# Fitting a nanobody to a helical surface of an MmcQ/YjbR protein

The site on this MmcQ/YjbR family DNA-binding protein, from a Chloroflexota bacterium, posed a problem of mixed chemistry. Leucine, valine and methionine side chains lay beside glutamates and a lysine, so a binder had to cover nonpolar surface while accommodating nearby charges.

Target sequence: MTVEDAARLALALPEVNEGTRFGHRTWFVAGQGFAWERPLSKADVRRLGGEPPPEGPLLAVRVANLEEKEVLMMDPPHGFFDIEHFRGYPAVLVRLQLVDEDLLKMALVEAWHACAPPSLAAVAPPRPLRREG

Starting nanobody: QVQLVESGGGLVQPGGSLRLSCVDSRSNFGVYVKNWYRQAPGKERELVAALRPLGNTEYADSVKGRFTISRDNAKNTVYLQMRDLKPEDTAVYYCNLLDLFGPYETPWGQGTQVTVSS

Modelled complex:
């Protein structure tokens, strides 16, 4: 997947808009940044302890809380990883080159739920059934 | 036409157990937010349990520790395992599998009746 794919999918979620934070594309739900481009800083790379830095674009995505992050990271999907800068913060990184559309959708839905206001997130927006035809 | 098929309801004594199932034939089942709702006579429909795509769960306070939501993505099926059932759990139970990327809500099924009485 690409950053443009992430943008398209994020903007398809309810009440999402795109902006920037700290010079990086960021997607917001009701003013809360739930996903953003997050290249590794030089400090992040140094903290990898000599491992080669991941190639390609990185997307940060929110997780609901630290407990859910811990569960996710016990057996993470391929392309999901954490960094020291995110210690104690409910977010993870996604290597966009290693994920398909379905996995990226799953990550974005999870992140959106983590940040959406309770009235928006408590019920996936219930609308009357509409019949097309 | 999309149809959700709830099953597994019935009459059970207090303290008993039931397992509800919901099958959805749509191709993106893994991405959906899976929900179970219930509606008792004269009451509004309430969220009972939710399962998010990466496996995180939420429960109404009244069922925490007694109910467990789960899924089998290969069978396009979501489950609600109910244990230690109480008379106040008596309701019609509905599943709702929501595609947040779609322009339409998943239609409500017929539901499955759960009756807890001695």
């Amino acid at each position: 997947m690409t950053v443009e794919d992430a943008a398209r999918l994020a903007l398809a979620l309810p009440e999402v808009n795109e902006g920037t934070r700290f010079g990086h594309r960021t997607w917001f739900v009701a003013g809360q940044g739930f996903a953003w481009e997050r290249p590794l800083s030089k400090a992040d790379v140094r903290r990898l302890g000599g491992e080669p830095p991941p190639e390609g674009p990185l997307l940060a995505v929110r997780v609901a809380n630290l407990e859910e992050k811990e569960v996710l990271m016990m057996d993470p999907p391929h392309g999901f990883f954490d960094i020291e800068h995110f210690r104690g913060y409910p977010a993870v990184l996604v290597r966009l080159q290693l994920v398909d559309e379905d996995l990226l959708k799953m990550a974005l839905v999870e992140a959106w739920h983590a940040c959406a206001p309770p009235s928006l997130a408590a019920v996936a927006p219930p609308r009357p059934l509409r019949r097309e035809g | 036409q999309v149809q959700l098929v709830e099953s597994g309801g019935g009459l059970v004594q207090p303290g008993g157990s039931l397992r509800l199932s919901c099958v959805d034939s749509r191709s993106n089942f893994g991405v959906y937010v899976k929900n179970w709702y219930r509606q008792a006579p004269g009451k509004e429909r309430e969220l009972v349990a939710a399962l998010r795509p990466l496996g995180n769960t939420e429960y109404a306070d009244s069922v925490k520790g007694r109910f467990t939501i789960s899924r089998d993505n290969a069978k396009n099926t979501v489950y609600l395992q109910m244990r230690d059932l109480k008379p106040e759990d008596t309701a019609v139970y509905y599943c709702n599998l929501l595609d947040l990327f779609g322009p339409y809500e998943t239609p409500w099924g017929q539901g499955t009746q759960v009756t807890v009485s001695s």

All structures and outcomes described here were computed, and none was measured in an assay. Residues are numbered sequentially along each chain, without an antibody numbering scheme. Each variant was made from the best design so far and compared with it.

## CDR2 and CDR3

Leu54Gln/Glu105Tyr changed two binder loops. Leu54 in CDR2 had rested against target Leu72, Met106 and Glu110, and Glu105 in CDR3 against target Pro126. Predicted binding was far weaker, and no reliable pose emerged. Loss of nonpolar contact at position 54 may have contributed, but the two replacements were not separated.

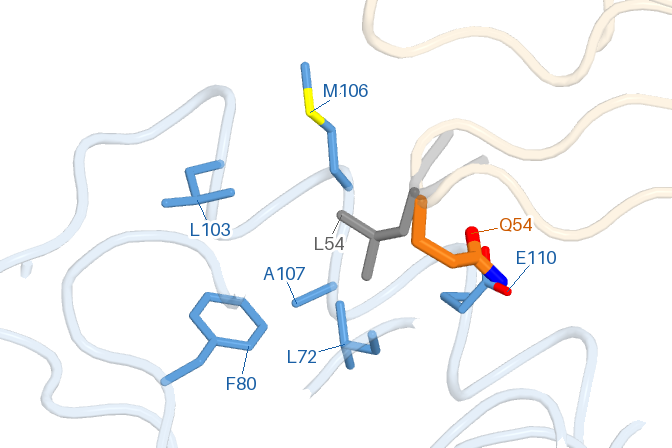
Leu54Gln is laid onto the earlier design's pose, with the old side chain gray, the new one orange, and target residues including Leu72, Met106 and Glu110 blue. These views use one predicted model apiece and draw its polar contacts as dashes; the text follows the consensus of the predictions, so the two can differ.

Pro107Val altered a CDR3 residue with no persistent target contact. Predicted binding was essentially unchanged, and the replacement was not kept. Valine also made no lasting contact, which probably explains the neutral result.

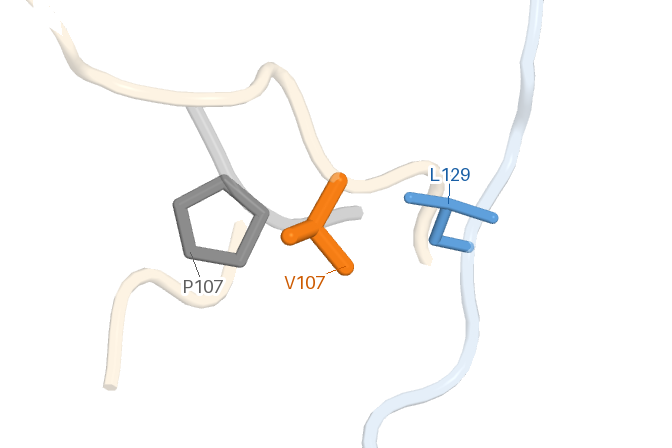
Pro107Val is shown with target Leu129.

Phe101Leu replaced a CDR3 ring that lay against target Leu9, Ala12, Leu13, Lys105 and Val109. The variant underperformed in silico. Leucine no longer reached target Leu9, and binder Leu100 lost contact with target Leu13 and Val109. The smaller side chain probably filled this largely nonpolar patch less completely.

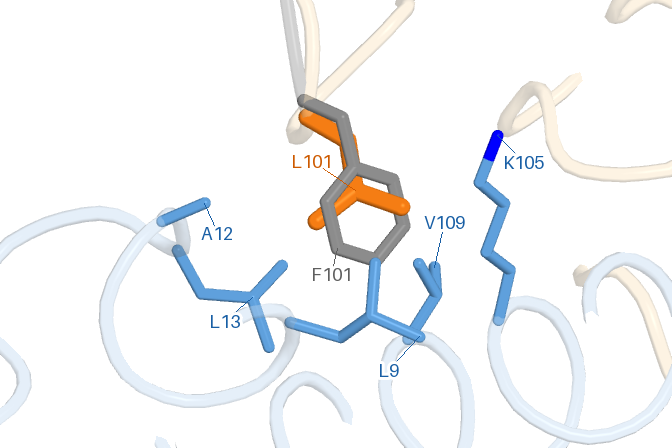
Phe101Leu is shown with target Leu9, Ala12, Leu13, Lys105 and Val109.

Pro53Leu changed the CDR2 proline that touched target Met106 and Val109. The predicted effect was strongly negative, and the binder could not be placed with confidence. Proline restricts the backbone, so the loop may have depended on its rigidity or its compact shape.

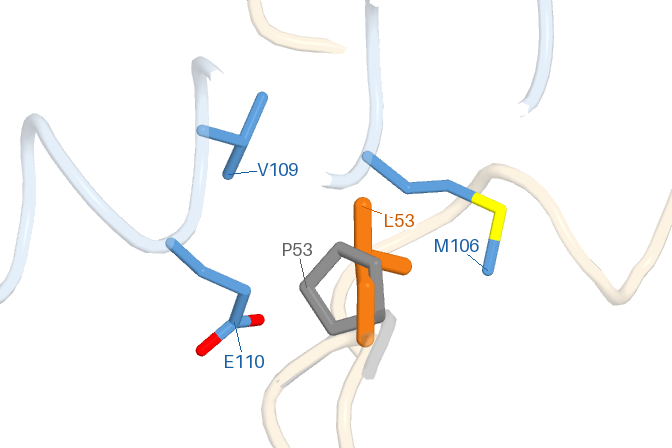
Pro53Leu is shown with target Met106, Val109 and Glu110.

## CDR1 and the surrounding loops

Val31Ser, still on the starting design, replaced a CDR1 valine in contact with target Lys105 and Met106. Predicted binding stayed about level, and valine was retained. Serine touched the same residues in a shifted pose. Binder Asn28 gained a hydrogen bond to target Lys105 and binder Tyr104 met target Pro14, perhaps offsetting the separation of binder Leu100 from target Leu13 and Val109.

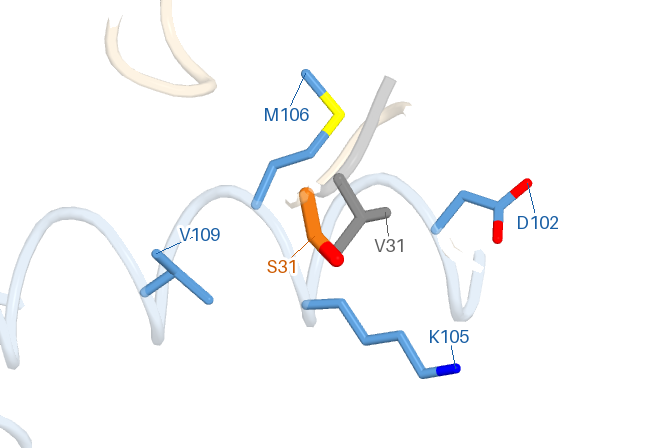
Val31Ser is shown with target Asp102, Lys105, Met106 and Val109.

Gly30Phe added a ring where the binder had only grazed target Met106. This variant was inferior by the score. Phenylalanine contacted target Asp102 and Met106, and the pose moved, bringing binder Trp108 onto target Pro126 and binder Leu100 off target Leu13. Accommodating the ring may have cost more than its contacts returned.

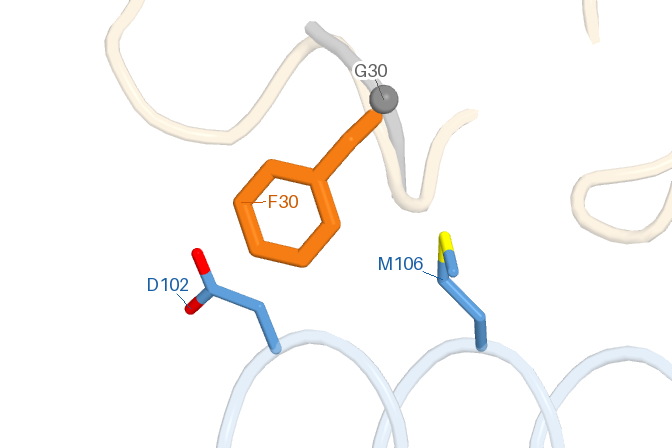
Gly30Phe is shown with target Asp102 and Met106.

Gly30Ser/Gly102Gln replaced the same glycine beside target Met106, along with a CDR3 glycine lacking stable target contact. Predicted binding was improved, and this became the best design so far. Serine only brushed the methionine, and glutamine found no regular partner. In a shifted pose, binder Trp108 reached target Pro128 while binder Leu100 left target Leu13. These contacts did not explain the gain, and neither replacement could be credited alone.

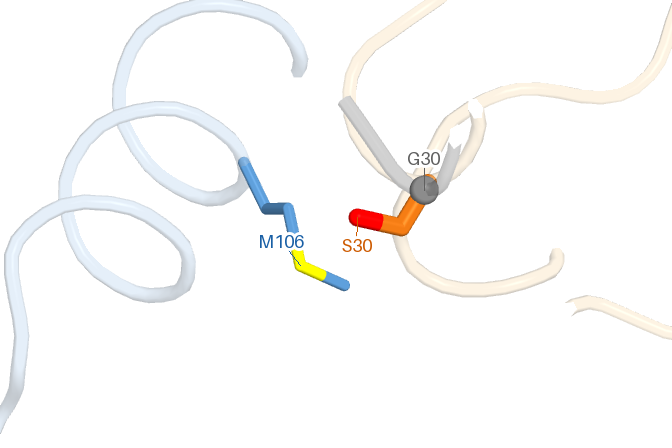
Gly30Ser is shown with target Met106.

Val33Pro/Glu58Asn changed a CDR1 valine that lightly touched target Val109 and His113, and a CDR2 glutamate that skimmed the same histidine. The predicted effect was negative. Proline settled against both target residues, but asparagine made no lasting contact. Binder Arg52 lost its salt bridge to target Glu110 and its contact with target His113, and binder Asn56 exchanged its hydrogen bond to target Glu68 for one to that residue's backbone. Either replacement could have disturbed CDR2.

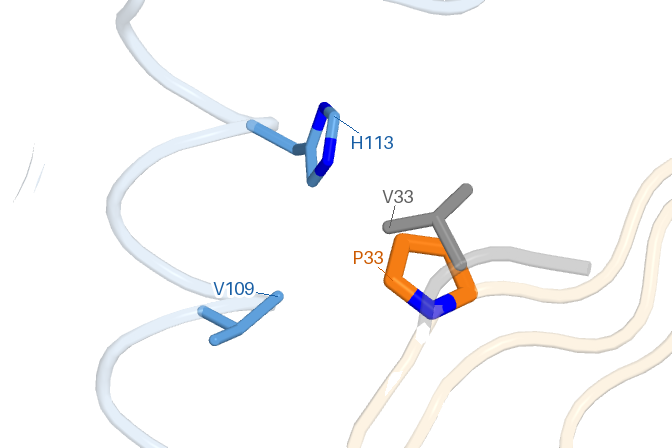
Val33Pro is shown with target Val109 and His113.

## CDR2 around target Glu110

Pro53Leu was next made in the design carrying Gly30Ser/Gly102Gln, where the proline still lay against target Met106 and Val109. Predicted binding was again greatly reduced. Leucine kept those partners and added contact and a backbone hydrogen bond with target Glu110. However, the pose shifted, and binder Leu54 and Asn56 lost their hydrogen bonds to that glutamate. This suggested that proline helped position its neighbours.

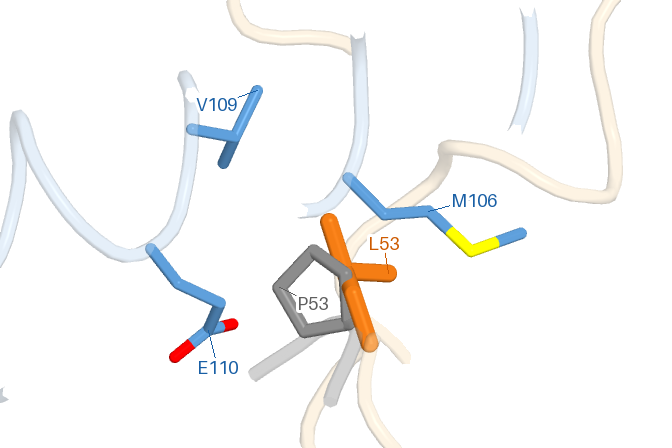
Pro53Leu is shown with target Met106, Val109 and Glu110.

Asn56Ser shortened a CDR2 side chain that hydrogen-bonded to target Glu68 and Glu110. The variant outperformed the best design so far in silico and took its place. Serine touched target Glu68 and formed both side-chain and backbone hydrogen bonds with target Glu110, while binder Leu54 gained target Phe80 and Ala107. The smaller residue may have let the loop seat more closely, although binder Arg52 lost its salt bridges to both glutamates.

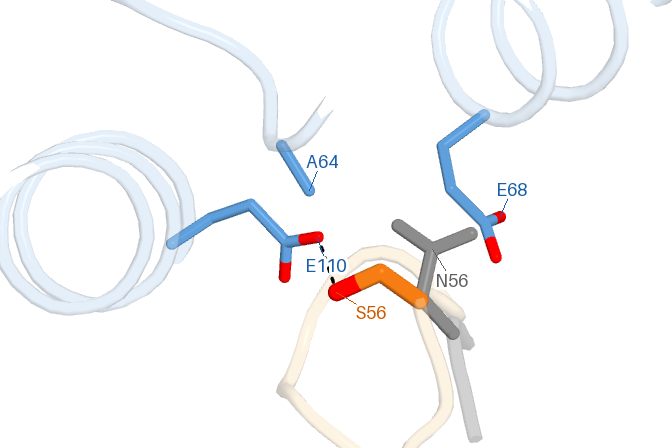
Asn56Ser is shown with target Ala64, Glu68 and Glu110.

Leu54Thr replaced the leucine now lying among target Phe80, Met106, Ala107 and Glu110, with a backbone hydrogen bond to the last. The variant was far inferior by the score and gave no dependable pose. Threonine, shorter and more polar, probably could not fill this mostly hydrophobic pocket.

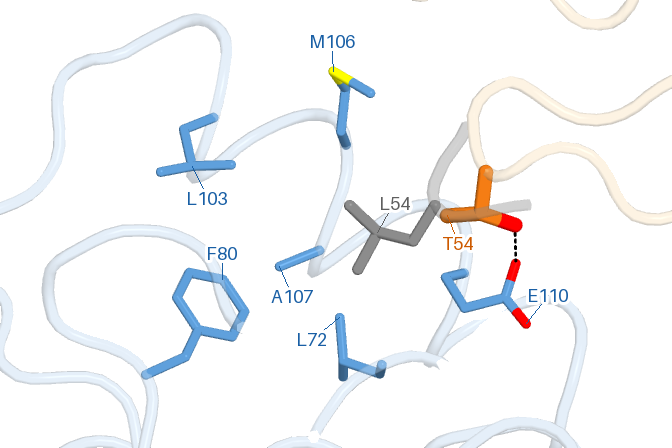
Leu54Thr is shown with target Leu72, Phe80, Leu103, Met106, Ala107 and Glu110.

Arg52Leu exchanged a CDR2 arginine that touched and hydrogen-bonded to target His113. Predicted binding was stronger, and the replacement was carried forward. Leucine rested against target Glu110 and His113, and binder Glu58 now supplied a hydrogen bond to the histidine. With its salt bridges already gone, arginine may have been more costly to bury than a compact, neutral side chain.

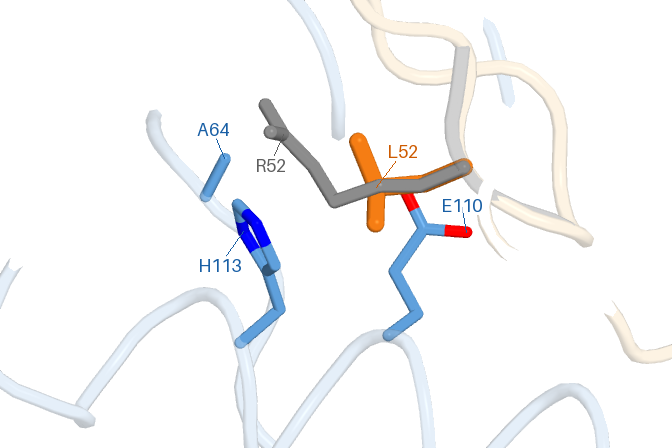
Arg52Leu is shown with target Ala64, Glu110 and His113.

## The charged rim and the nonpolar patches

Asn28Asp placed a negative charge at a CDR1 position in marginal contact with target Asp102 and Lys105. The predicted effect was roughly neutral, so asparagine stayed. Aspartate formed a salt bridge with target Lys105 but also sat near target Asp102, and attraction and repulsion may have cancelled.

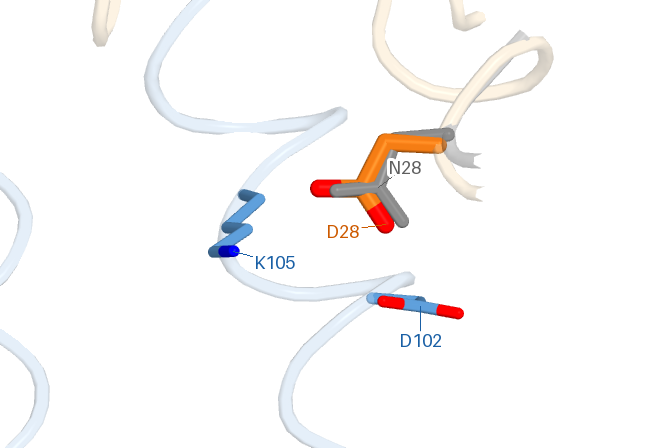
Asn28Asp is shown with target Asp102 and Lys105.

Leu54Met/Tyr104Ile changed the leucine contacting target Leu72, Phe80, Met106, Ala107 and Glu110, and a CDR3 tyrosine without a steady partner. Predicted binding was weaker. Methionine reached target Pro77 and Leu103 but lost target Leu72, isoleucine stayed unengaged, and binder Trp108 gained a hydrogen bond to the backbone of target Pro126. Flexible methionine may have fitted less well than leucine, although the change at position 104 could also have been responsible.

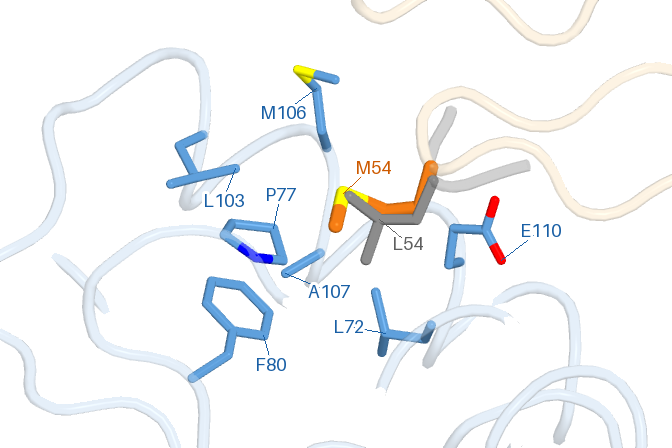
Leu54Met is shown with target residues including Leu72, Pro77, Phe80 and Leu103.

Leu100Thr/Phe101Trp altered adjacent CDR3 residues. The leucine had touched target Pro14 and Trp112, and the phenylalanine target Leu9, Ala12, Leu13, Lys105 and Val109. The variant underperformed by a wide margin in silico. Threonine touched only target Leu13, while tryptophan traded nonpolar contact with target Leu9 for a hydrogen bond to its backbone. The pose shifted, parting binder Ser56 from target Glu68 and breaking the bond between binder Glu58 and target His113. A poorer hydrophobic fit was a plausible cause, but neither replacement was isolated.

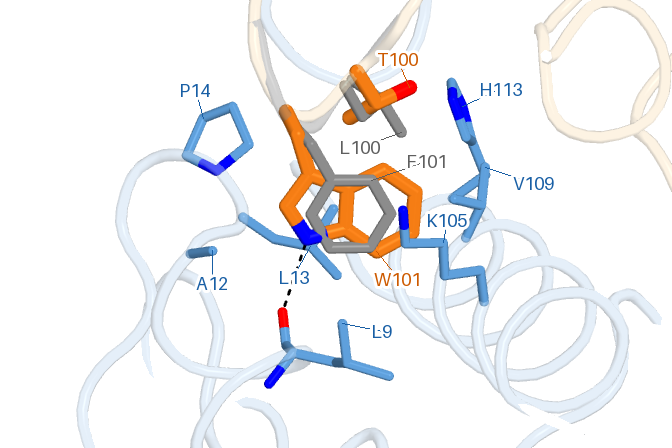
Leu100Thr/Phe101Trp is shown with target residues including Leu9, Leu13, Pro14 and Val109.

## The whole interface

The best design overall carried Gly30Ser/Arg52Leu/Asn56Ser/Gly102Gln. Its predicted binding was far stronger than that of the starting nanobody, and its interface was modelled with confidence.

Final sequence: QVQLVESGGGLVQPGGSLRLSCVDSRSNFSVYVKNWYRQAPGKERELVAALLPLGSTEYADSVKGRFTISRDNAKNTVYLQMRDLKPEDTAVYYCNLLDLFQPYETPWGQGTQVTVSS

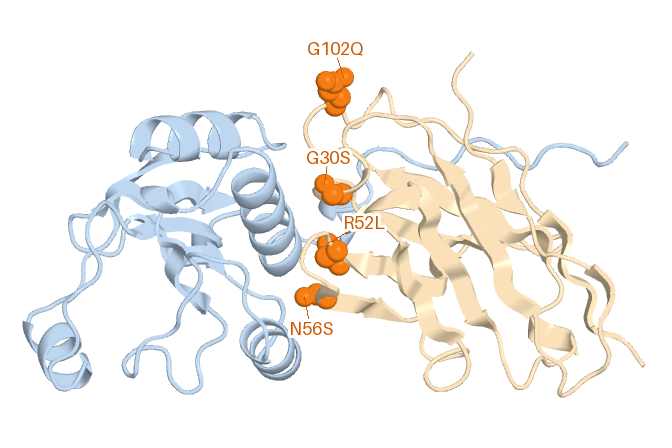
The final complex is shown with the target pale blue, the binder pale orange, and side chains that differ from the start as orange spheres.

The predictions favored two hydrophobic anchors. In CDR2, Leu54 sat among target Leu72, Phe80, Met106 and Ala107, with binder Pro53 against target Met106 and Val109. In CDR3, Phe101 covered the patch around target Leu9 and Leu13, with binder Leu100 on target Pro14 and Trp112. Around target Glu110 and His113, they favored a small hydrogen-bonding serine at binder position 56 and, with that in place, leucine at 52 and the original Glu58 bonding to the histidine. Binder Ser30 and Gln102 were supported only as a pair.

The predictions argued against leucine at binder position 53, a short polar residue at 54, a smaller aliphatic residue at 101 and a bulky ring at 30. They favored side chains that fitted the existing pockets, since added contacts alone did not reliably strengthen predicted binding.